A two-helix minibinder against a Leptospira RiboL-PSP-HEPN protein

An arginine on a loop of the target was the landmark of this site. The same loop carried a pair of serines, a phenylalanine and a lysine, and beside it lay helices with a largely hydrophobic surface. The target was a RiboL-PSP-HEPN domain-containing protein from Leptospira, possibly just one domain of it, and the binder was a 64-residue minibinder. Every structure and outcome here came from computer prediction, and none was measured in an assay.

Target sequence: MNKNIFNEEELNSIIDSFNLELDKLLKHDYGKSEEIEFLATHLYIEQITYYAIGAIDNKLEKLNTLKLSFSKIIQLLELISEDIPFIKRYIPLIKELNNIRNEIAHKIGYSKEKTSNFIEKLSKFRYSSFKNPKNLIKKQTDYLKLFKIDYAYNVVVFTVTSEKLHKKIEDMDKILKNPFKDVEIL

Starting binder: MTRKEEVMIRLTQVQYQIADVDAADKEAAKTDPNYAELKPKFDKAFDALVDEFHALFKELKELS

The two are predicted to dock like this:
Amino acid sequence: MNKNIFNEEELNSIIDSFNLELDKLLKHDYGKSEEIEFLATHLYIEQITYYAIGAIDNKLEKLNTLKLSFSKIIQLLELISEDIPFIKRYIPLIKELNNIRNEIAHKIGYSKEKTSNFIEKLSKFRYSSFKNPKNLIKKQTDYLKLFKIDYAYNVVVFTVTSEKLHKKIEDMDKILKNPFKDVEIL
Amino acid sequence: MTRKEEVMIRLTQVQYQIADVDAADKEAAKTDPNYAELKPKFDKAFDALVDEFHALFKELKELS
Repeated sequence: MNKNIFNEEELNSIIDSFNLELDKLLKHDYGKSEEIEFLATHLYIEQITYYAIGAIDNKLEKLNTLKLSFSKIIQLLELISEDIPFIKRYIPLIKELNNIRNEIAHKIGYSKEKTSNFIEKLSKFRYSSFKNPKNLIKKQTDYLKLFKIDYAYNVVVFTVTSEKLHKKIEDMDKILKNPFKDVEIL
Repeated sequence: MTRKEEVMIRLTQVQYQIADVDAADKEAAKTDPNYAELKPKFDKAFDALVDEFHALFKELKELS
């Protein structure tokens, strides 16, 4: 039993993707509209949230097949992450992002006050991945990129480490499937 | 226990520590009349935890 139960290639790919996204943020202004930045960030956050739910409870890893609204998916994450504070602290901001995205998607116009206030909240967030986030941005909407990268990074770290902690806590527990589902355990 | 496994466990501990310091920071901001003096201490604690997180993640990448 010498196989690592985490996929090292996938972990390395996620690390490289994180570094690549940070490099893009530092080197390039992609010039996307505020609406596009909010919609794209929401799609990314939704993907990561499904990964987080599956990492907490692998019986829920096919939750996306139920076609539930993302509002209900966030409520489920809030319920099952009550004792996981480094995930839980993202939830109020993810809820607000979802509300803003719904306004953008369903209305001719959206509130610039709401988007500006949300970005200000992101500027005050205590990121685990960045010191002095204001030094990393070129425009205010870059805080959306910092937020999604930080959320993704913390979910990935939790995902790849949780089986080891679970195994130690539960004594002699069987090796769980890799939370990324299609990755061979090495 | 391998070094890679030790690093992964410590990364998780750092995640919990960041969350704990964040909660304490937010509570102090609400309730402590001397928060202006505390804020630099919270800022320093976060900076140290972020540095440790990056160092551990870099080590994890090198061990992978």

The binder's first helix ran across the target's Pro85, Phe86, Val157 and Thr161. Its second followed the loop from Arg126, the landmark arginine, to Lys131 and continued toward Tyr153. Each variant made one change to the baseline, meaning the best design up to that point, and was compared with it.

What changing Val50 to Ile did, in the prediction, was leave binding about as it was. Both residues, on the second helix, rested against the target's Ser128, Phe130 and Lys131, so the extra carbon found no new partner. The binder moved on the target and its Leu49 reached Val183, but the starting design remained the baseline.

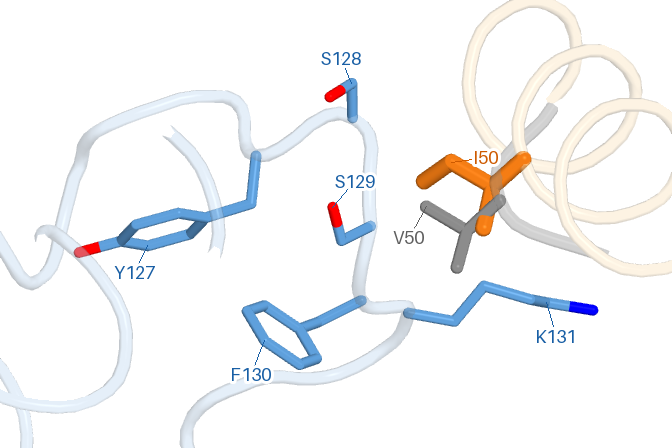
Val50 to Ile beside target residues Tyr127 to Lys131, with the old side chain in gray, the new one in orange and the target's residues in blue. Here and below, any dashes link polar atoms that lie close in one sampled model; the discussion ignores those that don't recur across predictions.

With Met8 changed to Lys, the binder's affinity was predicted to rise. This first-helix position lay against the target's Thr161 before and after, lysine's long hydrocarbon stem standing in for methionine. The binder settled differently: its Tyr16 gained a hydrogen bond to the backbone of the target's Asp83, and its Ile9 left Leu165. Since the lysine formed no salt bridge, the benefit may have come from that repositioning. Lys8 was carried forward.

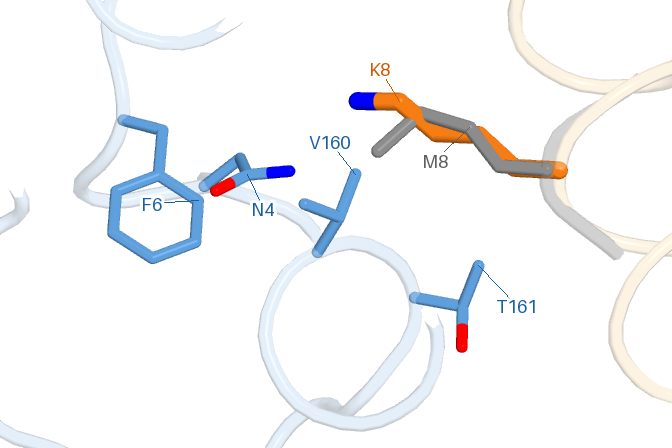
Met8 to Lys, with the target's Asn4, Phe6, Val160 and Thr161.

The Asp25 to Arg variant's affinity was estimated to be far lower than that of the baseline. Asp25, on the first helix, had formed a salt bridge with the target's Arg126. The change put a positive charge beside that arginine, and the binder was displaced. Exchanging an attraction for a repulsion was the likely cause, and Asp25 stayed.

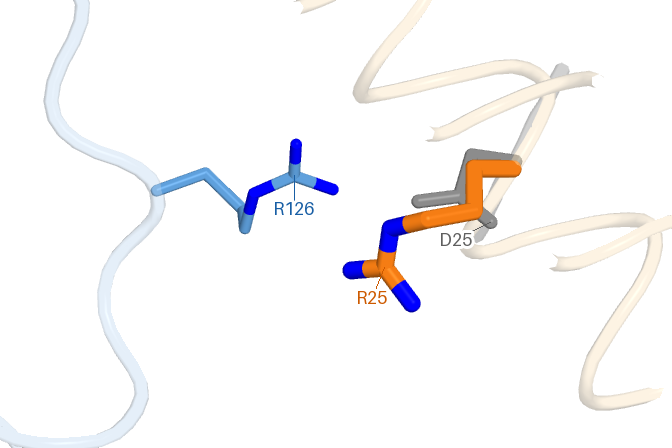
Asp25 to Arg near the target's Arg126, with the old binder overlaid on the new pose.

Changing Phe53 to Leu appeared, in the model, to make the binder more potent than the baseline. The phenylalanine, on the second helix, had touched the target's Tyr153 and Val157, while the leucine reached only Tyr153. A smaller hydrophobic side chain may have fitted more comfortably, though the contacts alone did not explain the gain. Leu53 joined Lys8 in the baseline.

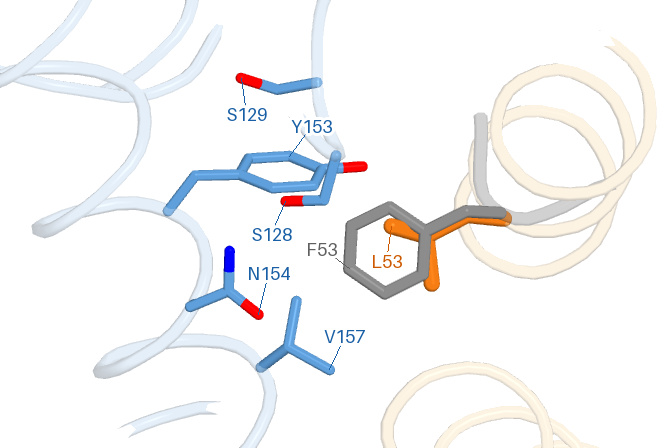
Phe53 to Leu, with the target's Ser128, Ser129, Tyr153, Asn154 and Val157.

By the model's reckoning, the Phe46 to Glu variant was a much weaker binder than the baseline. The second helix's Phe46 had lain against the target's Arg126, and with glutamate there the complex could not be placed reliably. An acid might seem a natural partner for arginine, but an aromatic ring offers a broad face for it to rest on, which glutamate probably could not replace. The change was dropped.

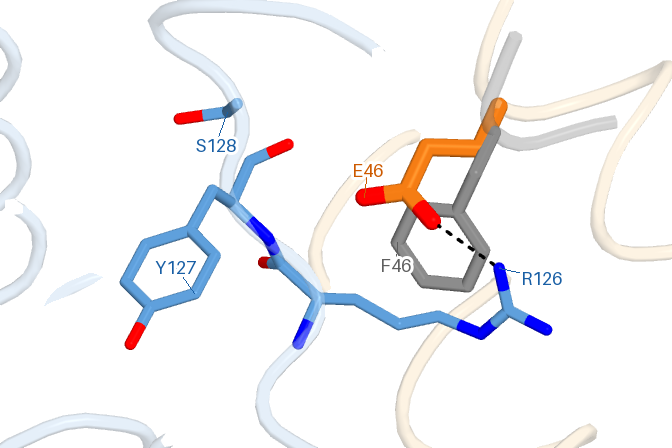
Phe46 to Glu, with the target's Arg126, Tyr127 and Ser128.

The computed effect of Lys61 to Met on binding was roughly neutral. Near the end of the second helix, the lysine had made a salt bridge with the target's Asp16, whereas methionine found no consistent partner. Meanwhile the binder's His54 gained contact with Ser129 and Tyr153, and its Phe57 with Val156. Either the bridge was worth little or these gains offset its loss. The baseline kept Lys61.

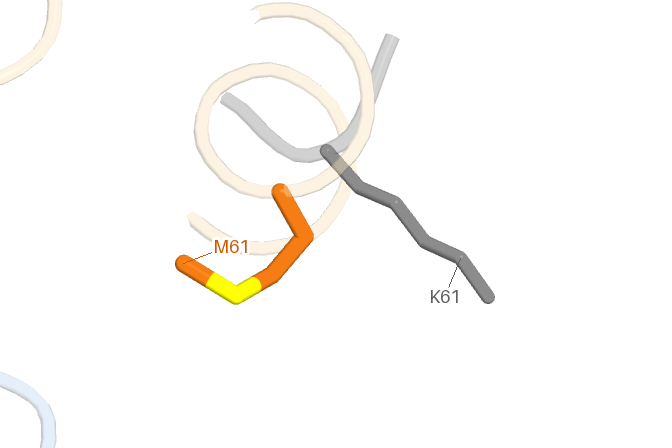
Lys61 to Met, with the old binder overlaid on the new pose and no target residue near enough to draw.

Changing Phe42 to Thr essentially left predicted binding where it was. Both side chains, on the second helix, only grazed the target's Arg126, which suggested that this ring contributed little to the interface. The binder's Phe46 picked up Ser128, and its His54 picked up Ser129 and Tyr153, without a clear net benefit. The change was not kept.

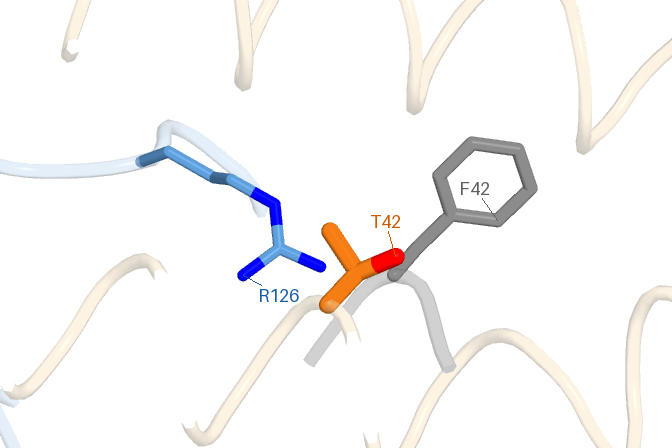
Phe42 to Thr, with the target's Arg126.

When the binder carried Ile18 to Asp, its modelled affinity fell. The isoleucine, on the first helix, had sat against the target's Ser128, which the aspartate hardly reached. Placing a charge where a hydrophobic side chain had covered the loop was probably costly. New contacts elsewhere, including a salt bridge from the binder's Lys4 to the target's Asp173, did not make up for it, and Ile18 stayed.

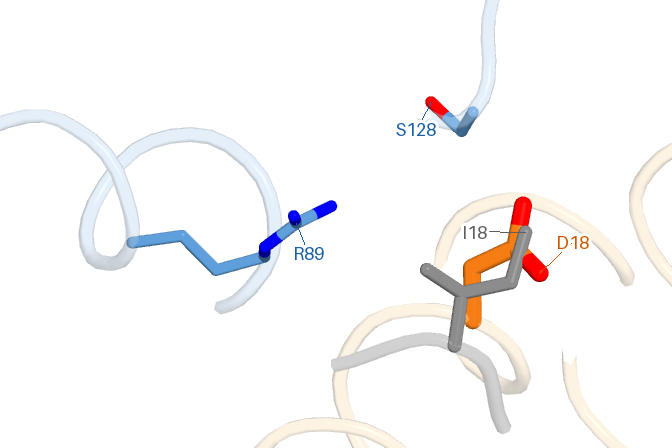
Ile18 to Asp, with the target's Arg89 and Ser128.

The Asp51 to Tyr variant's affinity was estimated to be below the baseline's. On the second helix, Asp51 had both touched the target's Lys131 and paired with its charge. Tyrosine preserved the touch but lost the salt bridge, and the binder moved, bringing its Phe46 against Ser128. The charge pairing seemed to be what mattered, and the aspartate was retained.

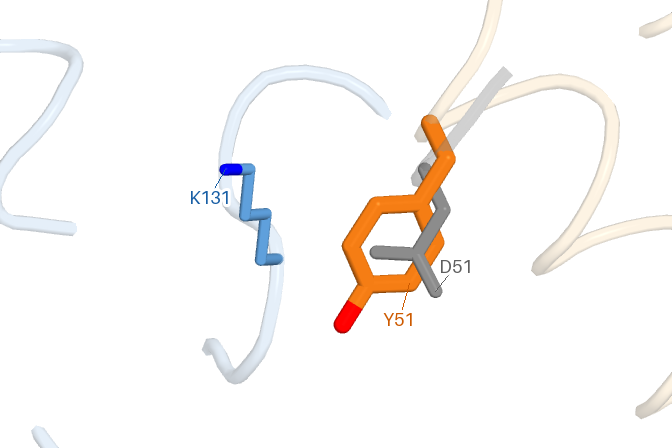
Asp51 to Tyr, with the target's Lys131.

Phe46 to Tyr looked, by prediction, to leave the binder less potent than the baseline. The ring still lay against the target's Arg126, now also touched Tyr127, and hydrogen-bonded to the backbone of both. The binder's Leu60 reached Val160 as well. These added contacts did not account for the decline, although burying a hydroxyl can cost more than its hydrogen bonds repay. Phe46 remained.

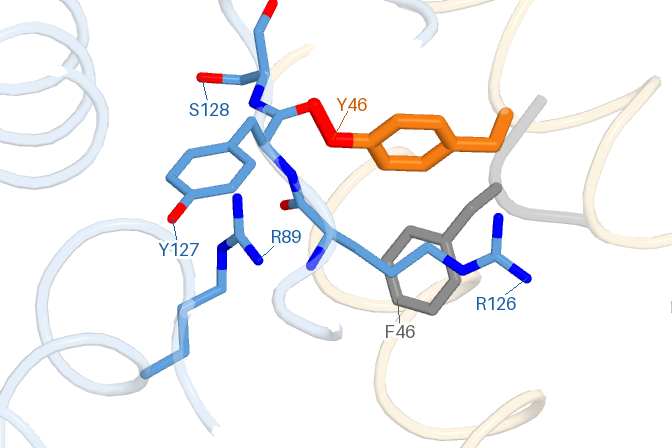
Phe46 to Tyr, with the target's Arg89, Arg126, Tyr127 and Ser128.

The model judged the Phe46 to Met variant a far weaker binder than the baseline, and it was set aside. Methionine still touched the target's Arg126, but the binder sat differently. Hydrophobic character alone was apparently insufficient. Both non-aromatic replacements had lost heavily and tyrosine less so, pointing to a preference for a flat ring, ideally without a hydroxyl.

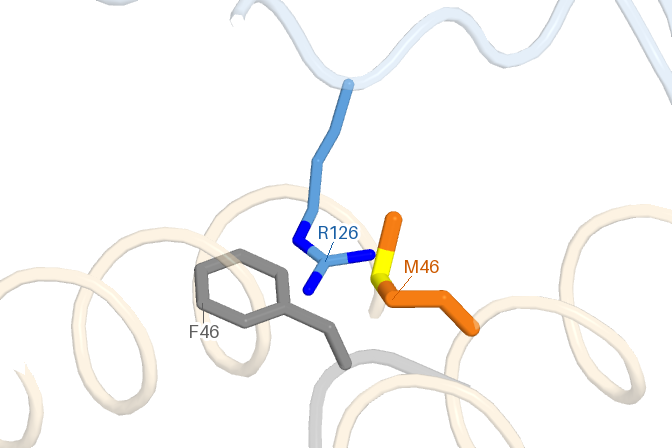
Phe46 to Met, with the target's Arg126.

The effect of Gln15 to Met on predicted binding was a reduction. In the middle of the first helix, the glutamine had nestled against the target's Phe86 and Val157 while hydrogen-bonding to both the side chain and backbone of Asn154. Methionine touched all of these residues but could not supply those bonds, probably leaving the asparagine's polar groups unsatisfied. Gln15 was kept.

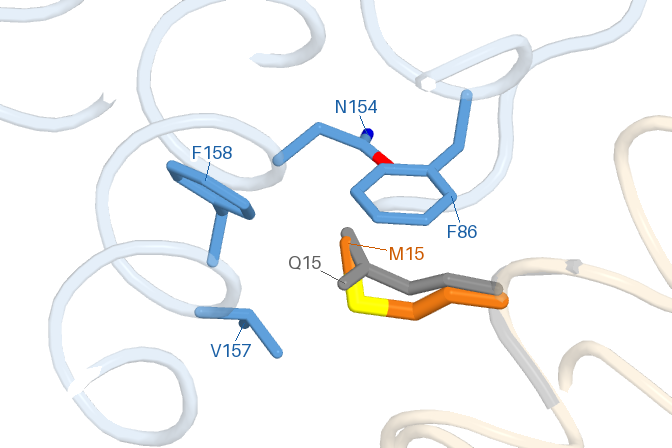
Gln15 to Met, with the target's Phe86, Asn154, Val157 and Phe158 and the old binder overlaid on the new pose.

What Val50 to Ile did on the baseline containing Lys8 and Leu53 was boost predicted binding. Here the valine touched the target's Ser128 and Lys131 but no longer Phe130, and the longer isoleucine restored that contact. This plausibly explained why a change that had been neutral in the starting design now helped: there was a gap for it to fill. Ile50 was carried forward.

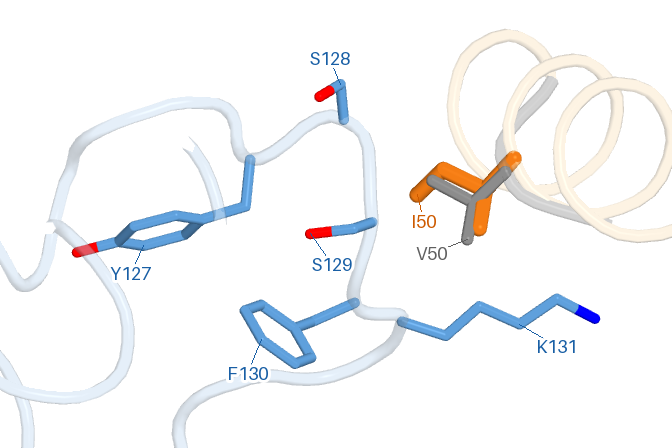
Val50 to Ile, with the target's Tyr127, Ser128, Ser129, Phe130 and Lys131.

With His54 changed to Met, the binder's affinity was expected to fall sharply. The histidine, on the second helix, had hydrogen-bonded to the backbone of the target's Ser129 and fitted against that serine and Tyr153. Methionine lost the bond and only brushed both residues. The position seemed to need a ring that could fill the space and also offer a polar atom, so His54 stayed.

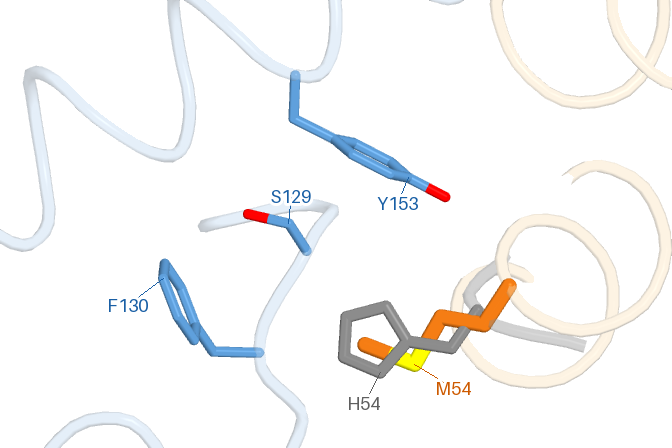
His54 to Met, with the target's Ser129, Phe130 and Tyr153.

The Asp47 to Tyr variant's affinity was estimated to be lower than the baseline's. Both residues, on the second helix, lay against the target's Lys131, and tyrosine added a hydrogen bond to Asn132. The contacts gave no direct reason for the loss, though removing a negative charge near the lysine may have weakened a general attraction. The change was not adopted.

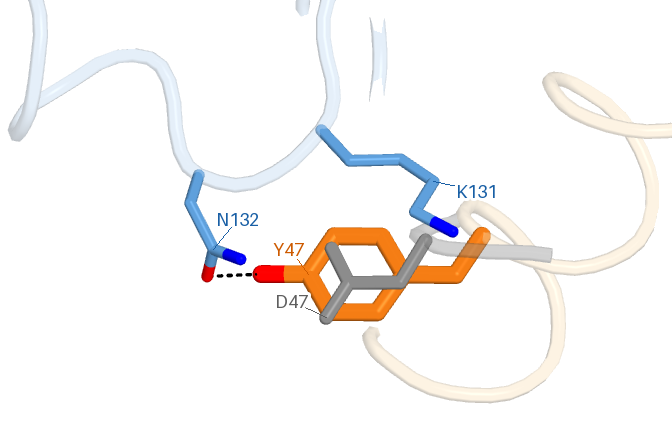
Asp47 to Tyr, with the target's Lys131 and Asn132.

Ser64 to Glu appeared to render the binder less potent in the model. The serine, at the binder's C-terminus, had only skimmed the target's Glu8. The glutamate held no lasting contact, and the binder's placement changed. Repulsion from Glu8 was a possible reason, but the contacts did not establish it. Ser64 was retained.

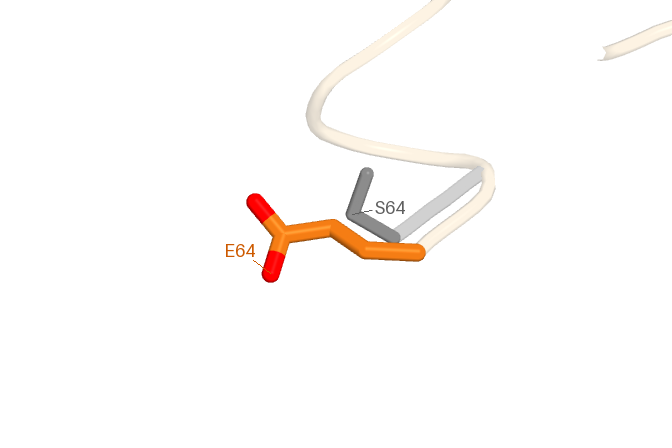
Ser64 to Glu, with the old binder overlaid on the new pose and no target residue close enough to show.

The best design overall combined Met8 to Lys, Phe53 to Leu and Val50 to Ile. It was predicted to bind far better than the starting design, with a confidently modelled interface.

Final binder: MTRKEEVKIRLTQVQYQIADVDAADKEAAKTDPNYAELKPKFDKAFDALIDELHALFKELKELS

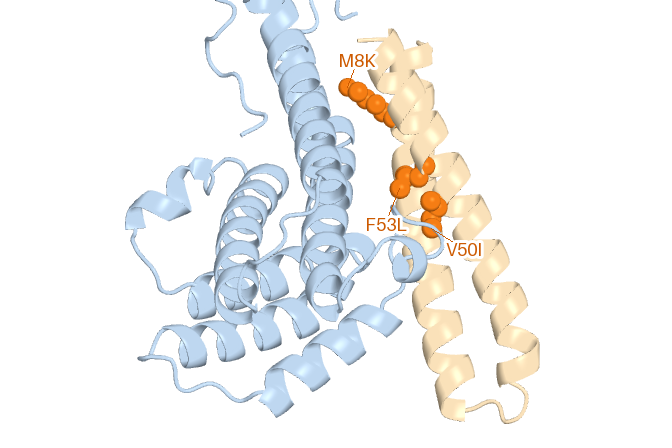
The whole final complex, with the target in pale blue, the binder in pale orange and the side chains that differ from the start as orange spheres.

The predictions favored a binder that met the target's Arg126 to Lys131 loop with matched charges and close-fitting side chains. Arg126 was best served by an acid at binder position 25 and phenylalanine at 46, and Lys131 by aspartates at 47 and 51. Between them, the loop suited isoleucines at 18 and 50, and a histidine at 54 that could bond to the Ser129 backbone. On the target's helices, the model preferred glutamine at binder position 15 for Asn154, leucine at 53 against Tyr153 and lysine at 8 beside Thr161. The binder's Tyr16 and Ala19 over Pro85 and Phe86, Asp22 paired with Arg89, Asp43 paired with Arg126 and Phe57 against the hydrophobic surface also belonged to the interface but were never varied. Positions 42 and 61 tolerated the replacements tried.

The predictions argued against a positive charge at binder position 25, acids at 18, 46 or 64, methionine in place of the hydrogen-bonding residues at 15 and 54 or the ring at 46, and tyrosine at 46, 47 or 51, even where it added hydrogen bonds.